Researcher: The site on this IDEAL domain-containing protein from Bacillaceae mixes exposed hydrophobic side chains with histidines and charges of both signs. How does an antibody Fv cover the greasy parts while satisfying their polar neighbours?

The target sequence: MLHSYFAVVHPSTLEARYFKNTKVNKLTLHEGDHLHITDQGFYKNGEGWFILTYINEITHVYMSFADIDSYIEKKLLMNAADIEMKASLWQKQIDQALSERNREWFTFVSRKLASLKLANW

The starting Fv, numbered sequentially along each chain: VH: EVQLVESGGGLIQPGGSLRLSCSASEFTVSKHVMTWVRQAPGKGLEWVSIIRGGLKLYYADSVKGRFSISRDDSRNTLYLQMNSLRAEDTAVYYCARLPRPPPSRGEPPIEGIWGQGTMVTVSS VL: QSALTQPPSASGSPGQSVTISCTGTRSDDDDDLYVSWYQQHPGKAPKLIISETDTRQSGVPARFSGSKSGNRASLTVSGLQTEDEADYYCSSWDEPRRKLVFGTGTKVTVL

Predicted structure:
């Protein structure tokens, strides 16, 4: 995988495996965390691929590719371009919800947009 | 040359406000992790505030609620708004770009850069 | 837990080696401690010399080296020279607490 930029868009936490000091550990990812997935990695026999990943531009770990790939497939991680597109779509939905006086839809869309704004790069 | 230049320091009375500026040359502030760090006379380095991509802002406990970090992308400038200043805020204030490891094999790391500092004195 | 502890001073004669420790408050088998090292001469701004524990910045002599083991990082200055007399600070980002931490500082004296 070439350099890829994702954010956690899941409203609760995600657990991810990472490799450090000859063993596999677990860390917690929170909504709005930014991941920069690089092209540097290694294979650990019995555990799979681990990819150098920056968390929030500062912290870096070798994170399990299997976990990253699973969360991308489940749409719990979303790339920067998709975040911008979805934020624009949700902004338009806010105007429609106000026009239709739909309080439940407004609350739902506002929460979705707030989550995407936390994830904005 | 890649450079940071602070300005806006000076003498201010307790309770006053001051805004520090940090102008960047030859790199884009919004693409990096930027921080303010201060150093009281004869003392060590003390972290003040950090701004990351996506406008994620964090503050040291000692300044939370009184200081506000921001940036103006059109001017490529970082700011520190300091309100309710106290004598213990007296220090040289530095802005800095934090270093990062290289994202790709064979690329150089993103190097940290510090400005020269601007002096803030809070005194009656 | 926000503290990075350094010895307050260290000294050596020209040509000798000096090692400065930087110790985090966590002592378990967690080695997430990645540090930067800064050199500060009197009246000057800090200068980054080592990032990511062991990566020298451009223009920094090879006699400066960094390493880590567990919650302890070390800066070693070999072949000590008079211009190495300065204050040295380690620094690390604490991601769980969202805090940038600086060490207590070490004054290096060249005898």

Modeller: All structures and binding changes here are predictions, not measurements. Initially, heavy-chain CDR-H2 meets the target's N56–I58 turn, and CDR-H3 lies against target Y54, H60 and H3. Light-chain loops reach target K20, D33 and T59.

Researcher: What does light-chain D32F do in CDR-L1?

Modeller: Predicted affinity increases greatly, making this the working design. The aspartate rests against target K20, yet the phenylalanine finds no lasting partner. Instead, light-chain L33 settles against target Y18 and heavy-chain R52 against target E57, while hydrogen bonds from light-chain D31 to target K20 and light-chain E52 to target H60 disappear. The benefit seems indirect: shortening a run of mutually repelling aspartates may let the loop sit differently.

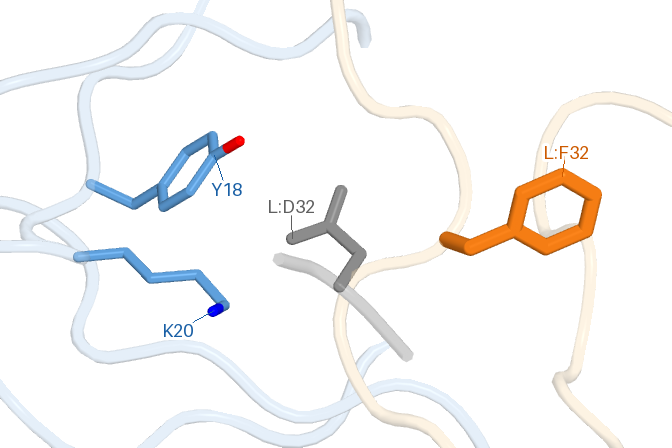
Light-chain D32F near target Y18 and K20, with the old side chain gray, the new one orange and target residues blue. The close-ups each come from a single predicted structure, whose polar contacts are dashed; the text goes by what most predictions agree on, which may be fewer bonds.

Researcher: And heavy-chain G53E + light-chain R98Q?

Modeller: That design comes out behind in the prediction. In CDR-H2, the glutamate keeps the glycine's backbone hydrogen bond to target E57 but puts negative charge beside that acid. In CDR-L3, the glutamine only grazes target D33, where the arginine forms a salt bridge. Both changes look electrostatically unfavorable, though their effects cannot be separated.

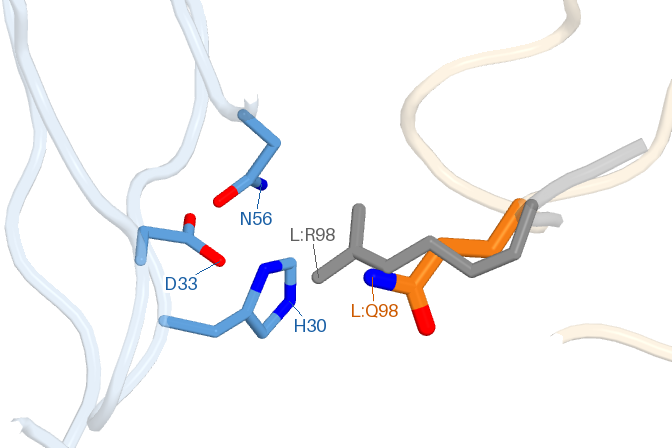
Light-chain R98Q with target H30, D33 and N56.

Researcher: What about heavy-chain G54L, also in CDR-H2?

Modeller: It underperforms in silico. The glycine brushes target E57 and W121, whereas the leucine holds no stable contact, and neighbouring heavy-chain G53 loses its backbone hydrogen bond to target E57. Glycine permits backbone angles that leucine resists, so the loop may need that freedom here.

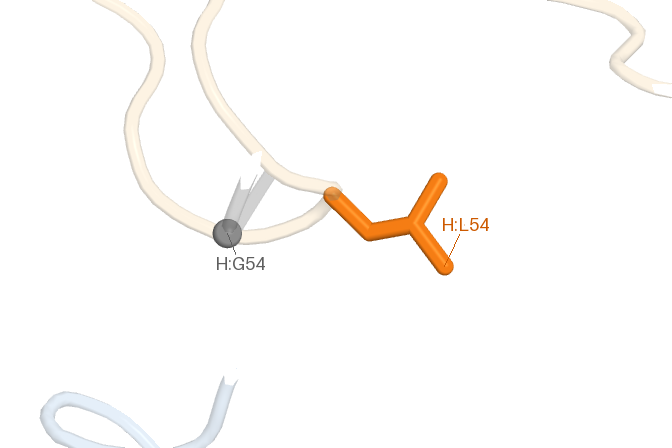
Heavy-chain G54L, with the old binder laid onto the new pose and no target residue close enough to draw.

Researcher: How does heavy-chain I50E + G53I fare?

Modeller: It falls far behind in the prediction. No reliable bound arrangement emerges, so new contacts cannot be read. In the working design, heavy-chain I50 lies just within reach of target I58, and the heavy-chain G53 backbone bonds to target E57. A charge near a hydrophobic side chain could be costly, as could a branched residue in a tight loop.

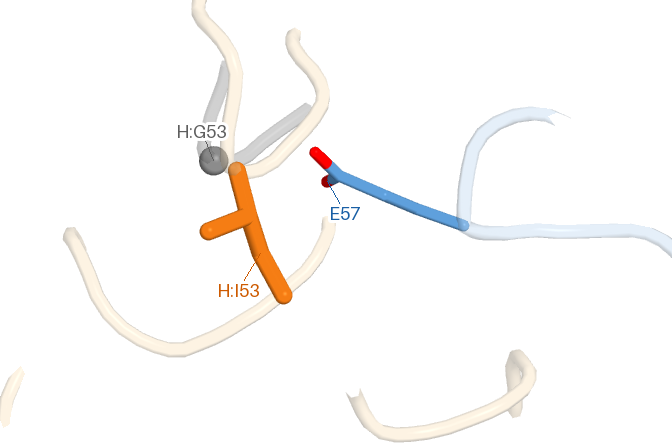
Heavy-chain G53I near target E57, with the variant laid onto the earlier design's pose.

Researcher: What happens with heavy-chain R105K in CDR-H3?

Modeller: Predicted affinity is essentially unchanged, so the working design stays. The arginine skims target D39 and Q40, and the lysine lies against Q40. Elsewhere, heavy-chain R52 trades a hydrogen bond to target N56 for a salt bridge with E57. Either long, positive side chain seems acceptable at 105.

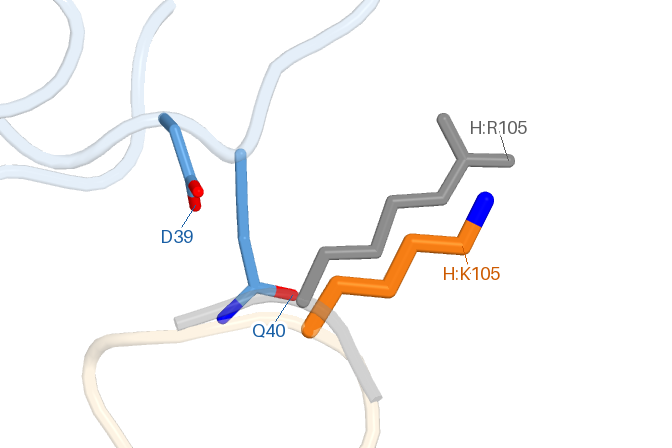
Heavy-chain R105K beside target D39 and Q40.

Researcher: And heavy-chain R105P?

Modeller: This one underperforms in silico. Proline leans on target Q40 just as lysine does, so the contacts don't explain the difference. It may constrain the loop awkwardly, or remove useful positive charge near target D39.

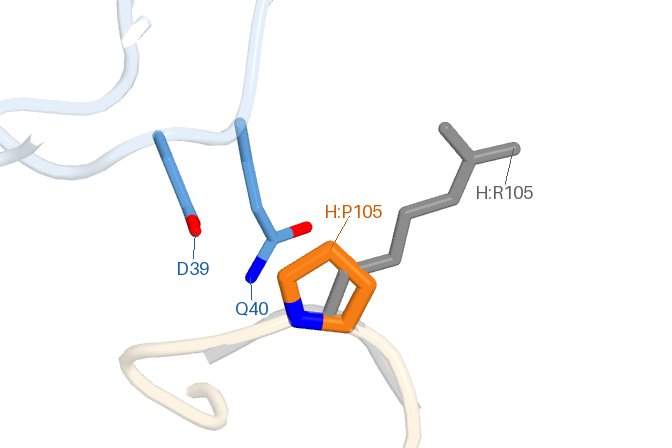
Heavy-chain R105P beside target D39 and Q40.

Researcher: In the same loop, what does heavy-chain P101Y give?

Modeller: Predicted affinity decreases. The proline lies against target Y54 and H60, with a backbone hydrogen bond to Y54. Tyrosine keeps that bond and the H60 contact, reaches target L52 and hydrogen-bonds to target Y62, but gives up the packing on Y54. Proline's rigidity and its fit against that ring may be worth more than the added reach.

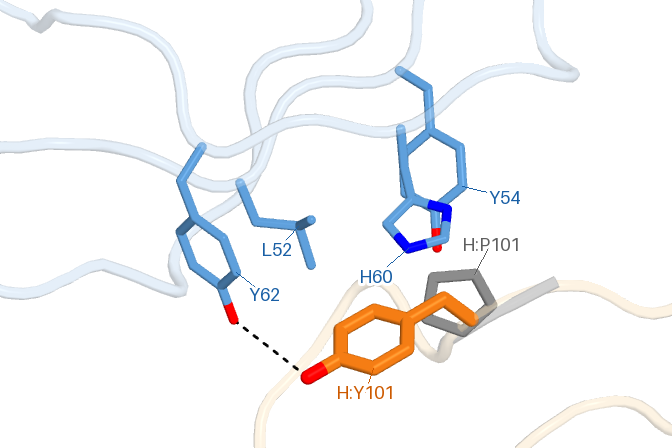
Heavy-chain P101Y among target L52, Y54, H60 and Y62.

Researcher: What about its neighbour, heavy-chain P102R?

Modeller: The design comes out far behind in the prediction. The backbone hydrogen bond at this position moves from target Q40 to Y54, and the arginine side chain gains no partner. That shift hardly explains so large a drop. Consecutive prolines may hold CDR-H3 in its binding shape.

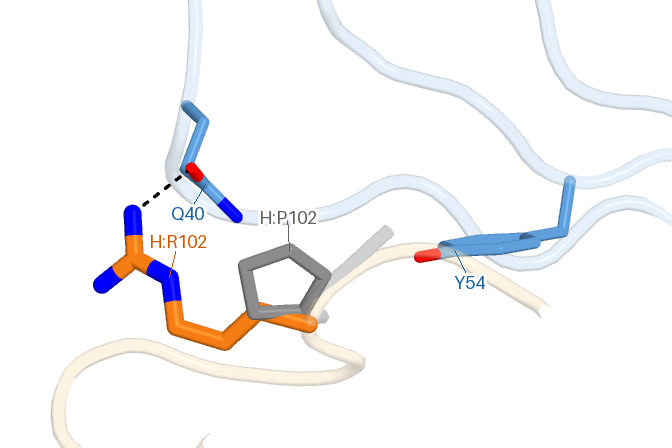
Heavy-chain P102R with target Q40 and Y54.

Researcher: How about heavy-chain S104Y + light-chain W93Q?

Modeller: Predicted affinity decreases sharply, and the model finds no convincing way to dock the Fv. In the working design, the serine hydrogen-bonds to target H3 and the CDR-L3 tryptophan covers target I58. Tyrosine might crowd the histidine, and glutamine offers much less hydrophobic surface. Either swap, or both, could be responsible.

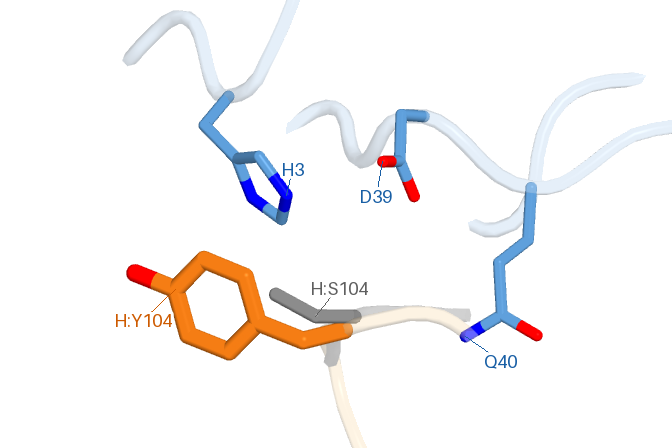
Heavy-chain S104Y near target H3, D39 and Q40.

Researcher: What comes of heavy-chain G53A?

Modeller: It outperforms in silico and becomes the working design. Alanine retains the backbone hydrogen bond to target E57. Heavy-chain R52 leaves target I58 but gains a salt bridge with E57 and a hydrogen bond to target H34, while heavy-chain P103 comes to rest on target Y54. A methyl group may steady the loop without glutamate's charge or isoleucine's bulk.

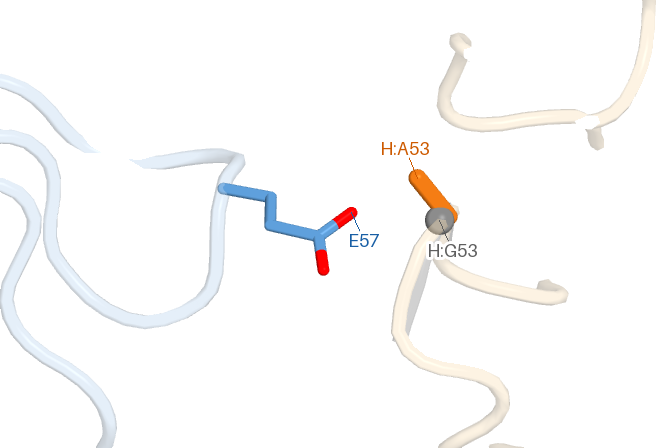
Heavy-chain G53A beside target E57.

Researcher: And heavy-chain R52T + light-chain D30N?

Modeller: The pair comes out ahead in the prediction, and both swaps enter the working design. The arginine spreads across target H34, N56 and E57. The shorter threonine gives up the salt bridge, but hydrogen-bonds to E57 and touches target I58, suiting a spot where polar and hydrophobic groups adjoin. Heavy-chain K56 now lies along target H34 and N56, perhaps using the vacated space, and bonds to the target G32 backbone. At light-chain 30, both residues merely graze target Y18, with asparagine also nearing N25. This design alone cannot apportion the credit.

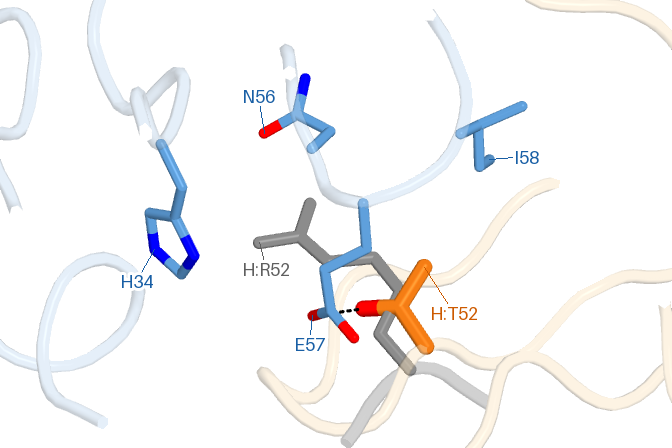
Heavy-chain R52T with target H34, N56, E57 and I58.

Researcher: What does heavy-chain T52L + light-chain N30L do?

Modeller: Predicted affinity decreases. The heavy-chain leucine touches target N56, E57 and I58 but cannot make threonine's hydrogen bond. Heavy-chain V33, I50 and K56 lose their packing against E57, I58 and N56, respectively. The light-chain leucine picks up target L27. Extra bulk at 52 may displace its neighbours, although the light-chain swap could also contribute.

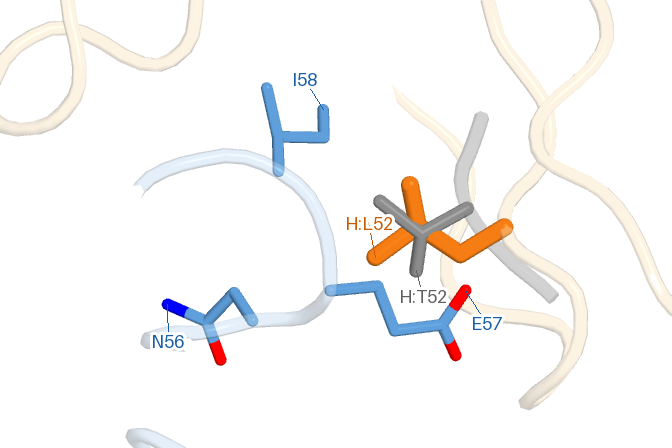
Heavy-chain T52L against target N56, E57 and I58.

Researcher: What about heavy-chain K56R + S104R?

Modeller: That combination underperforms in silico. Heavy-chain R56 keeps lysine's bond to the target G32 backbone and adds hydrogen bonds to target H34 and N56. Heavy-chain R104 bonds to target H3, as serine does, and also leans against it. However, heavy-chain Y58 loses its bond to target N56, and heavy-chain P103 lifts off target H36 and Y54. The larger side chains may gain their contacts at their neighbours' expense, but neither can be singled out.

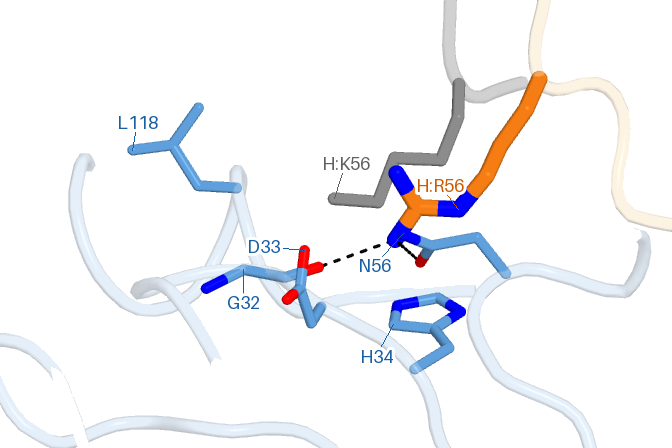
Heavy-chain K56R among target G32, D33, H34, N56 and L118.

Researcher: And light-chain N30D?

Modeller: It comes out about level in the prediction, so the working design keeps asparagine. That residue only skims target Y18 and N25, and aspartate has no persistent contact. Since this reversal makes little difference, heavy-chain R52T probably supplies the gain from the earlier pair.

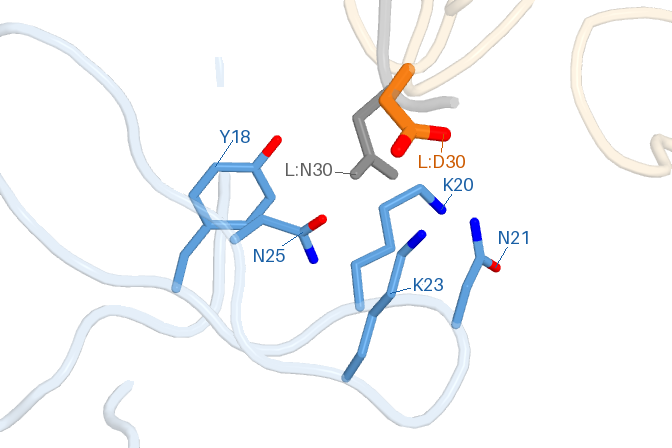
Light-chain N30D with target Y18, K20, N21, K23 and N25.

Researcher: Which design is best overall?

Modeller: The one carrying heavy-chain R52T + G53A and light-chain D30N + D32F. It far outperforms the start in silico, with a confidently modelled interface.

Its sequence: VH: EVQLVESGGGLIQPGGSLRLSCSASEFTVSKHVMTWVRQAPGKGLEWVSIITAGLKLYYADSVKGRFSISRDDSRNTLYLQMNSLRAEDTAVYYCARLPRPPPSRGEPPIEGIWGQGTMVTVSS VL: QSALTQPPSASGSPGQSVTISCTGTRSDDNDFLYVSWYQQHPGKAPKLIISETDTRQSGVPARFSGSKSGNRASLTVSGLQTEDEADYYCSSWDEPRRKLVFGTGTKVTVL

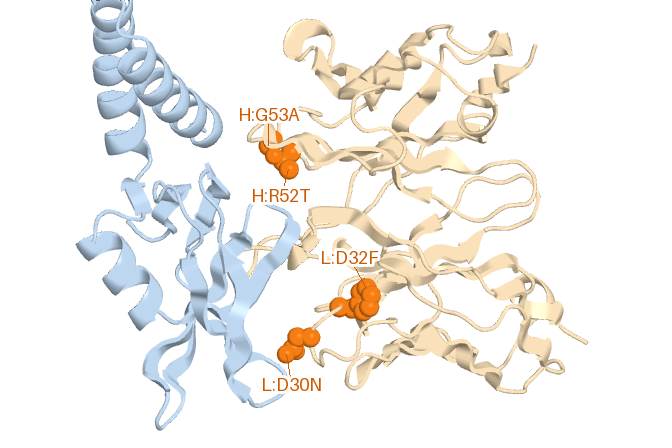
The final complex, with the target pale blue, the binder pale orange and side chains that differ from the start as orange spheres.

Researcher: So what does this target want from a binder?

Modeller: The predictions favor a compact CDR-H2 around target E57: threonine at heavy-chain 52, alanine at 53 and glycine at 54, hydrogen-bonding through a hydroxyl and the backbone. Target I58 sits among hydrophobic groups from heavy-chain V33, I50 and Y58 and light-chain W93. In CDR-H3, they favor prolines at 101 and 102 against target Y54, and arginine or lysine over proline at 105.

The best model also pairs heavy-chain K56 with the target G32 backbone, heavy-chain S104 with target H3, light-chain R98 with target D33, and light-chain Y34 with target H60. Phenylalanine is preferred to aspartate at light-chain 32, apparently indirectly, while 30 accepts asparagine or aspartate.

The predictions discourage replacing those prolines and enlarging heavy-chain 54. Less certainly, because the swaps come in pairs, they discourage acids near target E57 and I58, and bulky side chains that gain contacts while displacing their neighbours.